# Designing a nanobody against a Silanimonas HPF/RaiA protein

The target is an HPF/RaiA family ribosome-associated protein from Silanimonas.

Target sequence: MRIDLLHRHHPRHADLHDAVLRRALRLLGRVADRIEGLAVSVADLNGPKGGIDRQCQVGAKLRDGRMLHVRARSSEIGKAIDAALHKLSRRIVCDQQRRHSLRRHARSPADRAMATR

Starting nanobody, numbered sequentially rather than by an antibody scheme: QVQLQESGGGLVQAGGSLRLSCTTSGFTSPNGVLSWFRQAPGEEREFVGAIGRSSSRTDYADSVKGRFTISRDNAKNTFYLQMNSLKTEDTAVYYCAALDVLAPSPNWVIIKLYWGQGTQVTVSS

Computed backbone of the complex, before any changes:
């Protein structure tokens, strides 16, 4: 069980939160004025098995009331966070320009499922 | 209630210097991550730089590296943007921004973005 693999060099919640906040400011900067809030979740999917086992999920509440959800996976937590935030930024930009996102109906089961979380 | 107030904007000649201030209050997690953004007319709002809880954790946009420095004074709840070697393309409204953590946990964080009202910086040639 890897409850505290980093416990001997244990990262505090403040360290993870600071890293998430800095990445969010950098990667969401151009769309930040459209965002009211974020919920960022990280998880270890495989535990001791290794591989591409870190997941970051980001839920965004936009100022216009819409909710967006994205997820990304990587072997490194920082890369998973970066990838998720990049996806969110692209969806916000694309949605404003193209109006293709979820405004008509979900294109995939994952998009429909996001509406219920 | 979180509040951000910018000051120090104005008119300055190219090659000159200017220091902006942002006074903060009402944070759930004081001395959190603070940032400067700017927006020129007709353009999207642009990241300038950020400072974490530690003054050694700073990030800057490539366009301002070496010219701009962010610092903080925790005793005054104020952080600063020192702008040197100013260019006409630095003309913009400068905003301070903050990310506050509302519900931290081991596996997730809820983040709220806050913005100041903006302060105009005009660089003349």
């Amino acid at each position: 069980m890897r409850i505290d693999l980093l416990h001997r060099h244990h990262p505090r919640h403040a360290d993870l939160h600071d890293a998430v906040l800095r990445r969010a400011l950098r990667l969401l900067g151009r769309v930040a004025d459209r965002i009211e809030g974020l919920a960022v979740s990280v998880a270890d999917l495989n535990g001791p098995k290794g591989g591409i086992d870190r997941q970051c999920q980001v839920g965004a509440k936009l100022r216009d009331g819409r909710m967006l959800h994205v997820r990304a996976r990587s072997s490194e937590i920082g890369k998973a966070i970066d990838a998720a935030l990049h996806k969110l930024s692209r969806r916000i930009v694309c949605d404003q320009q193209r109006r293709h996102s979820l405004r008509r109906h979900a294109r995939s089961p994952a998009d429909r499922a996001m509406a219920t979380r | 209630q979180v509040q951000l107030q910018e000051s120090g904007g104005g008119l300055v000649q190219a090659g000159g210097s200017l220091r902006l201030s942002c006074t903060t209050s009402g944070f759930t997690s004081p001395n959190g991550v603070l940032s400067w953004f700017r927006q020129a007319p007709g353009e999207e709002r642009e990241f300038v730089g950020a400072i974490g809880r530690s003054s050694s954790r700073t990030d800057y946009a490539d366009s301002v590296k070496g010219r701009f420095t962010i610092s903080r004074d925790n005793a005054k709840n104020t952080f600063y943007l020192q702008m040197n070697s100013l260019k006409t393309e630095d003309t913009a409204v400068y905003y301070c921004a903050a990310l506050d953590v509302l519900a931290p946990s081991p596996n997730w964080v809820i983040i709220k973005l806050y913005w100041g009202q903006g302060t105009q910086v005009t660089v003349s040639s």

All structures and effects on binding here are a prediction model's presumably reasonable guesses, not measurements.

## CDR3 and its backbone pairing

The first candidate carries L113D, near the end of the binder's CDR3, where Leu113 rests against target Ala32. It underperforms the starting design in silico by a wide margin, so the start remains the current lead. The model cannot place the variant on the target with confidence. A plausible reason is the cost of stripping water from a charged carboxylate in a nonpolar contact.

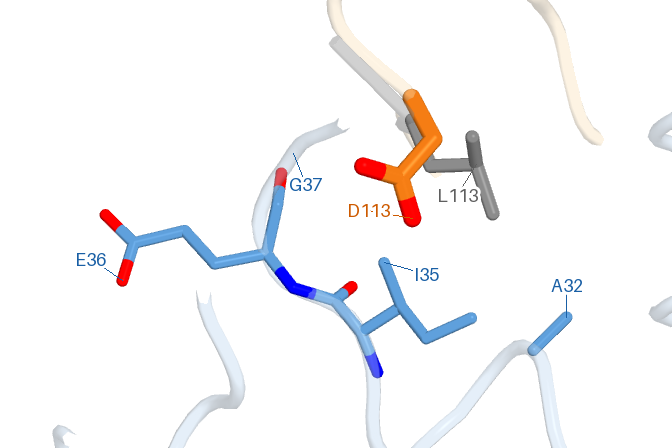
L113D laid onto the earlier pose, with the old side chain in gray, the new one in orange, and target Ala32, Ile35, Glu36 and Gly37 in blue. Only one of the repeated predictions is pictured each time, with dashes for its possible hydrogen bonds; the discussion ignores those that don't recur across predictions.

The next candidate combines N107L and W108K in CDR3. Asn107 pairs its backbone with that of target Val42, and Trp108 lies against target Ser41. Predicted affinity is higher, and this becomes the current lead.

The pose shifts, and binder residues 109, 111 and 113 now form backbone hydrogen bonds with target Leu5, Ile3 and Met1, an alternating pattern typical of paired β-strands. Lys108 contacts target Leu6 and forms a salt bridge with Asp4, despite the nearby positive charge of Arg2. Leu107 only grazes target residues 5 to 7. The new pairing may explain the gain, but neither mutation can be credited alone.

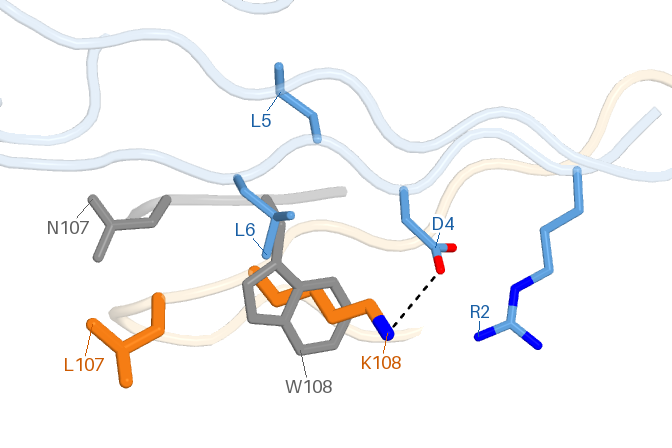
N107L and W108K beside target Arg2, Asp4, Leu5 and Leu6, with the old binder laid onto the new pose.

## The charged helix face and the N-terminal strand

In CDR2, R57K replaces an arginine that forms a salt bridge with target Asp15 while lying close to target Arg22. The mutation is computed to be unfavorable and is dropped. Lys57 sits against Arg22 and makes no bridge to Asp15, so in this pose it may suffer repulsion without compensation. Binder Arg53 also loses its bond to target Asp18, and Lys108 its bridge to target Asp4 and contact with Leu6.

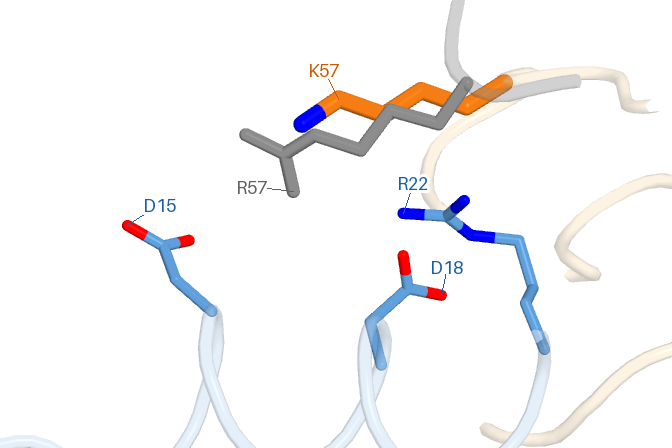
R57K with target Asp15, Asp18 and Arg22.

Another candidate pairs D59S in CDR2 with V109A in CDR3. Asp59 forms a salt bridge with target Arg22, and Val109 bonds to the backbone of target Leu5. Predicted affinity is much lower, and the current lead stands. Ser59 has no lasting contact, Ala109 only brushes the target, and the same Arg53 and Lys108 interactions disappear. Losing a charge pair and loosening the strand could both matter, and their shares cannot be separated.

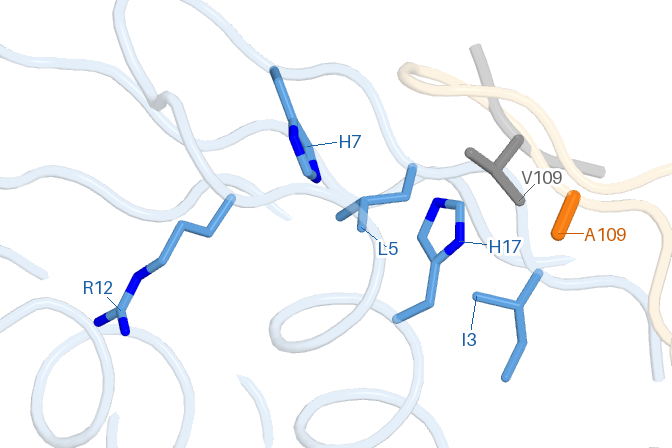
V109A with target Ile3, Leu5, His7, Arg12 and His17.

G52E is then tried together with R57K. Binder Gly52 lies at the edge of contact with target Asp18 and Arg22, while Arg57 bridges to target Asp15. The pair comes out behind in the prediction and is not kept. Glu52 gains a salt bridge with Arg22 but presses against the negative Asp18, and Lys57 hardly reaches the target. Repulsion and the missing Asp15 bridge may outweigh the gains, which include hydrogen bonds from binder Gly32 and Ser54 to Asp18.

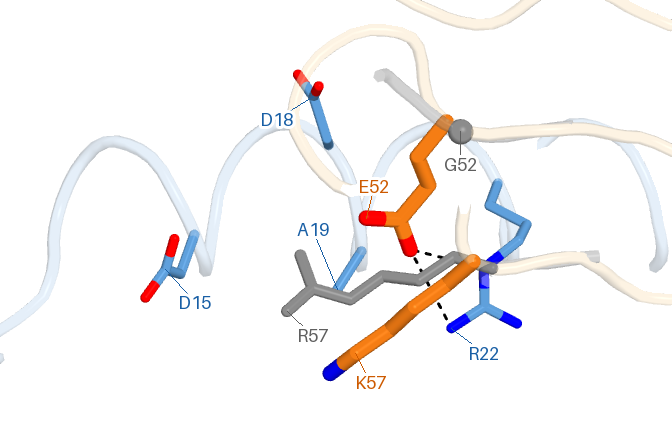
G52E and R57K with target Asp15, Asp18, Ala19 and Arg22.

P106W and L107F put two aromatic rings into CDR3. Pro106 has no steady partner, and Leu107 lightly touches target Leu5, Leu6 and His7. The predicted effect is negative, so neither is retained. Trp106 reaches target His10 and Phe107 covers Leu6, but binder Lys108 loses Leu6 and binder Ser35 loses target Leu25. The rings may simply gain their contacts at the expense of existing ones.

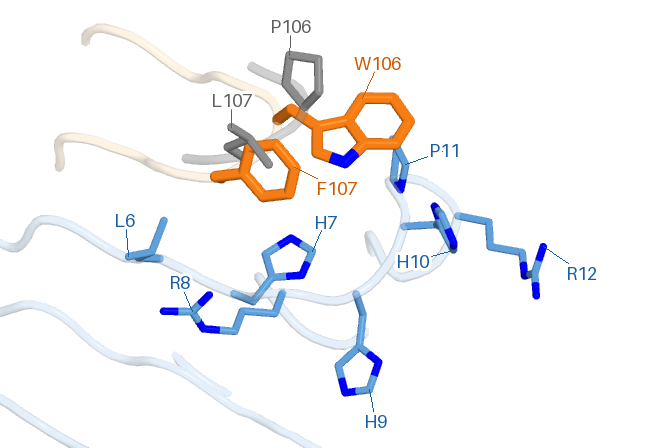
P106W and L107F along target residues Leu6 to Arg12.

Back in CDR2, G52S and R57A alter the glycine beside target Asp18 and the arginine paired with target Asp15. This candidate performs about level with the current lead in silico and does not replace it. The pose shifts, with hydrogen bonds from Ser52 to Asp18 and from binder Tyr60 to target Arg26, while the salt bridge between binder Glu44 and target Arg30 is lost. Unlike lysine, Ala57 puts no positive charge near target Arg22, which may help the gains and losses cancel.

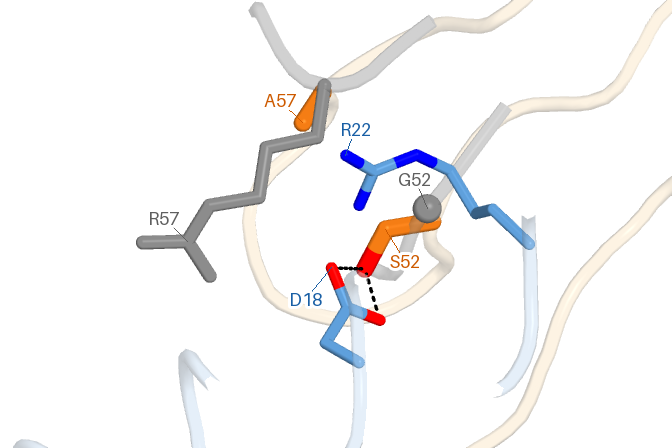
G52S and R57A near target Asp18 and Arg22, with the old binder laid onto the new pose.

## CDR3 side chains between strand and helix

V109I adds one carbon to the binder valine whose backbone pairs with target Leu5. It underperforms in silico, and valine stays. Ile109 packs against target Leu5 and His17, but its backbone bond is no longer seen, nor is the one between binder Leu113 and target Met1. The salt bridges of binder Glu44 and Arg57 also go. The extra bulk probably pries the paired strands apart.

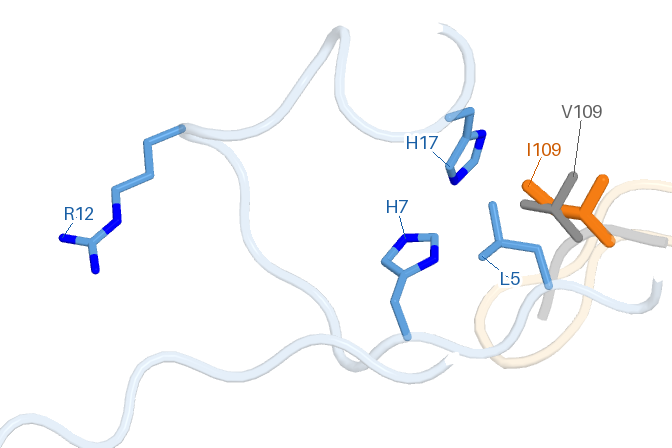
V109I with target Leu5, His7, Arg12 and His17.

Two residues along, I111A shortens an isoleucine that touches target Ile3 and Leu21 and bonds to the Ile3 backbone. The candidate comes out far ahead in the prediction and becomes the current lead. Ala111 keeps both the backbone bond and the Leu21 contact. Binder Leu99 now reaches Ile3, although Lys108 loses its contact with target Leu6. This single mutation suggests that isoleucine crowds the site, whereas a methyl group lets the surrounding nonpolar residues settle together.

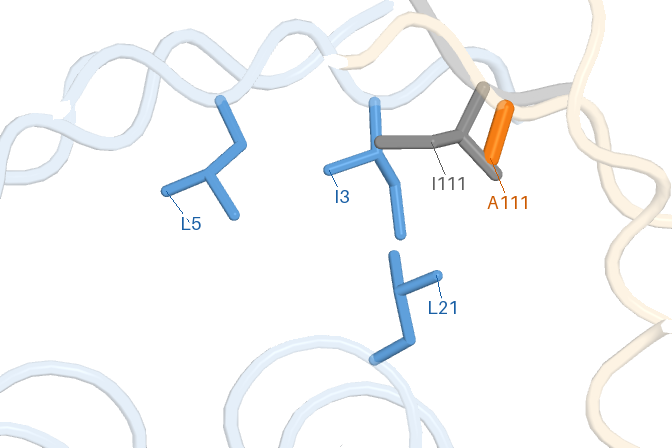
I111A with target Ile3, Leu5 and Leu21.

## The rim of the interface in CDR2 and CDR3

The next candidate carries R57W and I110Q. In the current lead, Arg57 lies against target Arg22 and Ile110 against target Arg2. Predicted affinity is about unchanged, and the pair is set aside. Trp57 covers target Asp18 and Arg22, Gln110 hydrogen-bonds to target Asp4, and binder Asp59 moves its salt bridge from Arg22 to target Arg26. These look like exchanges of similar value.

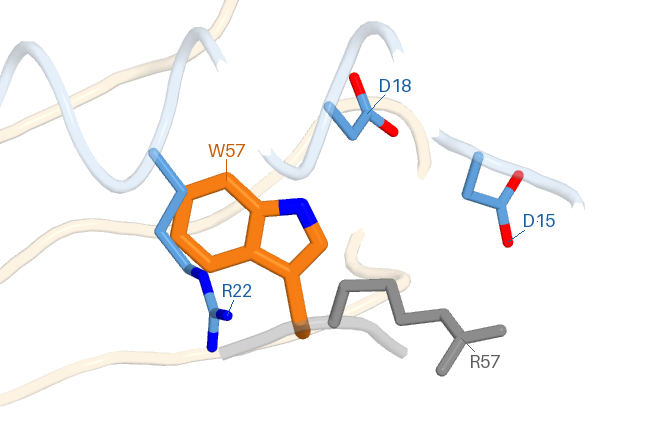
R57W with target Asp15, Asp18 and Arg22.

S56G removes the side chain of a CDR2 serine that makes no persistent target contact. The predicted effect is neutral, and Ser56 is retained. Glycine finds no partner either, while a hydrogen bond to target Asp18 passes from binder Arg53 to Ser55. Position 56 seems too far from the target to matter much.

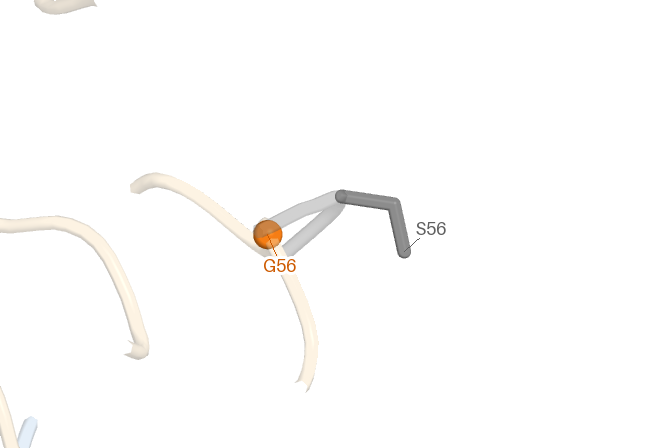
S56G, with no target residue close enough to be drawn.

P104A and L107N together replace a CDR3 proline and restore the starting asparagine. Pro104 has no stable target contact, and Leu107 by now pairs with the backbone of target His7. This candidate outperforms the current lead in silico and takes its place.

Asn107 keeps the backbone bond and also packs against His7. Binder Pro106, Val109 and Ile110 gain contacts with target His13, Leu5 and Asp4, respectively, while Phe47 loses target Leu25. Ala104 stays out of contact, but removing a proline could relax the loop, so either mutation may be responsible.

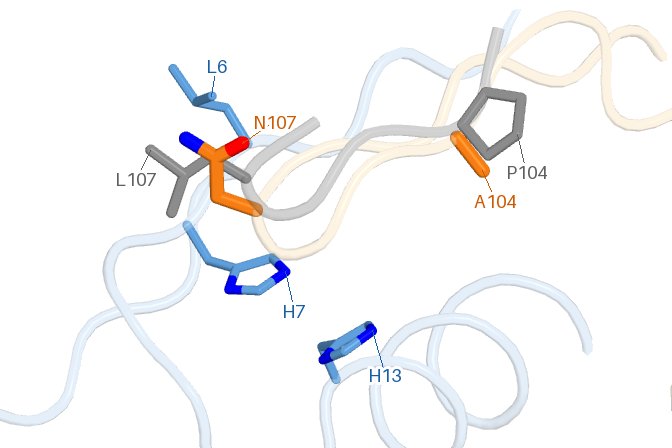
P104A and L107N with target Leu6, His7 and His13.

N107S then shortens the asparagine that lies against target His7. It is computed to be roughly neutral, and Asn107 stays. Serine keeps the backbone pairing without the packing, and binder Pro106 loses its hydrogen bond to His7. This suggests that the asparagine side chain adds little beyond what another small polar residue offers.

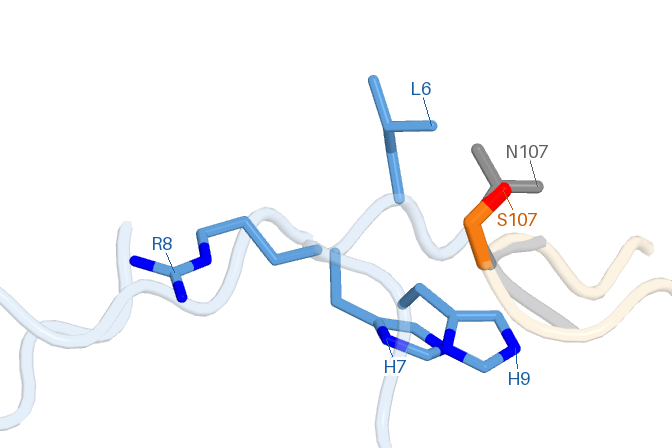
N107S with target Leu6, His7, Arg8 and His9.

R53G and A103G introduce glycines into CDR2 and CDR3. Arg53 makes a backbone hydrogen bond to target Asp18, while Ala103 has no regular partner. The candidate comes out even in the prediction and is not carried forward. Gly53 preserves the bond, binder Ser54 and Ser55 add bonds to Asp18, and Gly103 stays free of the target. The arginine is probably dispensable because its contact uses the main chain.

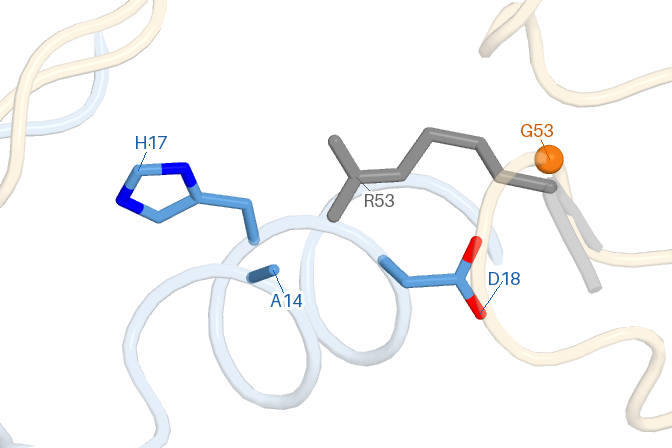
R53G with target Ala14, His17 and Asp18.

L34P in CDR1 is paired with K108T in CDR3. Leu34 does not steadily touch the target, and Lys108 rests on target Leu6 in the current lead. Predicted affinity hardly moves, so neither mutation is adopted. Pro34 is also out of contact, Thr108 only skims target Leu6 and its neighbors, and binder Phe47 regains target Leu25. Lys108 already lacks its earlier salt bridge to target Asp4, which may be why it can be spared.

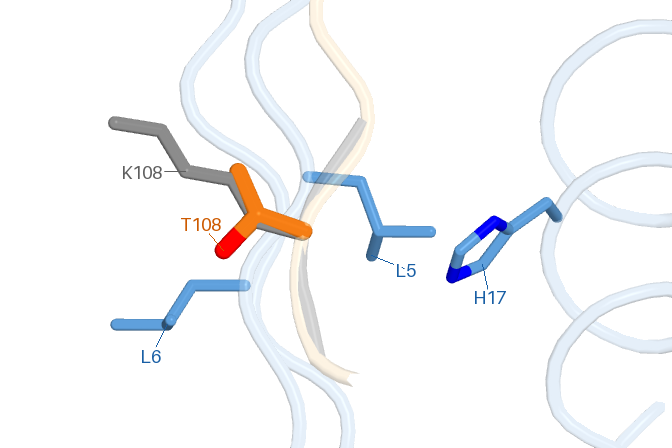
K108T with target Leu5, Leu6 and His17.

## The whole interface

The best design carries P104A, W108K and I111A, with position 107 back at asparagine. It far outperforms the start in silico, and its interface is modelled with confidence.

Final sequence: QVQLQESGGGLVQAGGSLRLSCTTSGFTSPNGVLSWFRQAPGEEREFVGAIGRSSSRTDYADSVKGRFTISRDNAKNTFYLQMNSLKTEDTAVYYCAALDVLAASPNKVIAKLYWGQGTQVTVSS

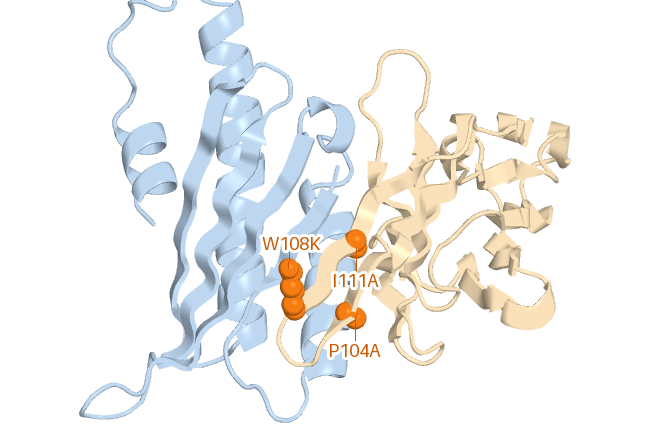
The final complex, with the target in pale blue, the binder in pale orange and the side chains that differ from the start as orange spheres.

The predictions favor a CDR3 that runs along the target's N-terminal strand, with binder residues 107, 109, 111 and 113 bonded to the backbones of target His7, Leu5, Ile3 and Met1. They prefer asparagine or serine at 107, valine at 109, a small alanine at 111 and a nonpolar leucine at 113. Beside this strand, hydrophobic binder residues Val33, Phe37, Leu99 and Trp115 cover target Leu21, Leu25 and Gly29, while acidic Asp59 and Glu44 meet target Arg22 and Arg30. Most of these supporting roles are inferred from contacts alone.

Binder positions 53, 56, 108 and 110 appear more tolerant, as does 57 toward uncharged residues, though mostly in paired mutations. The predictions disfavor aspartate at 113, extra bulk at 109 and lysine at 57, alone or with G52E. They also weigh against two aromatics at 106 and 107, and against trimming Asp59 and Val109 together. Overall, they favor side chains that fit the nonpolar surface while leaving the backbones room to pair.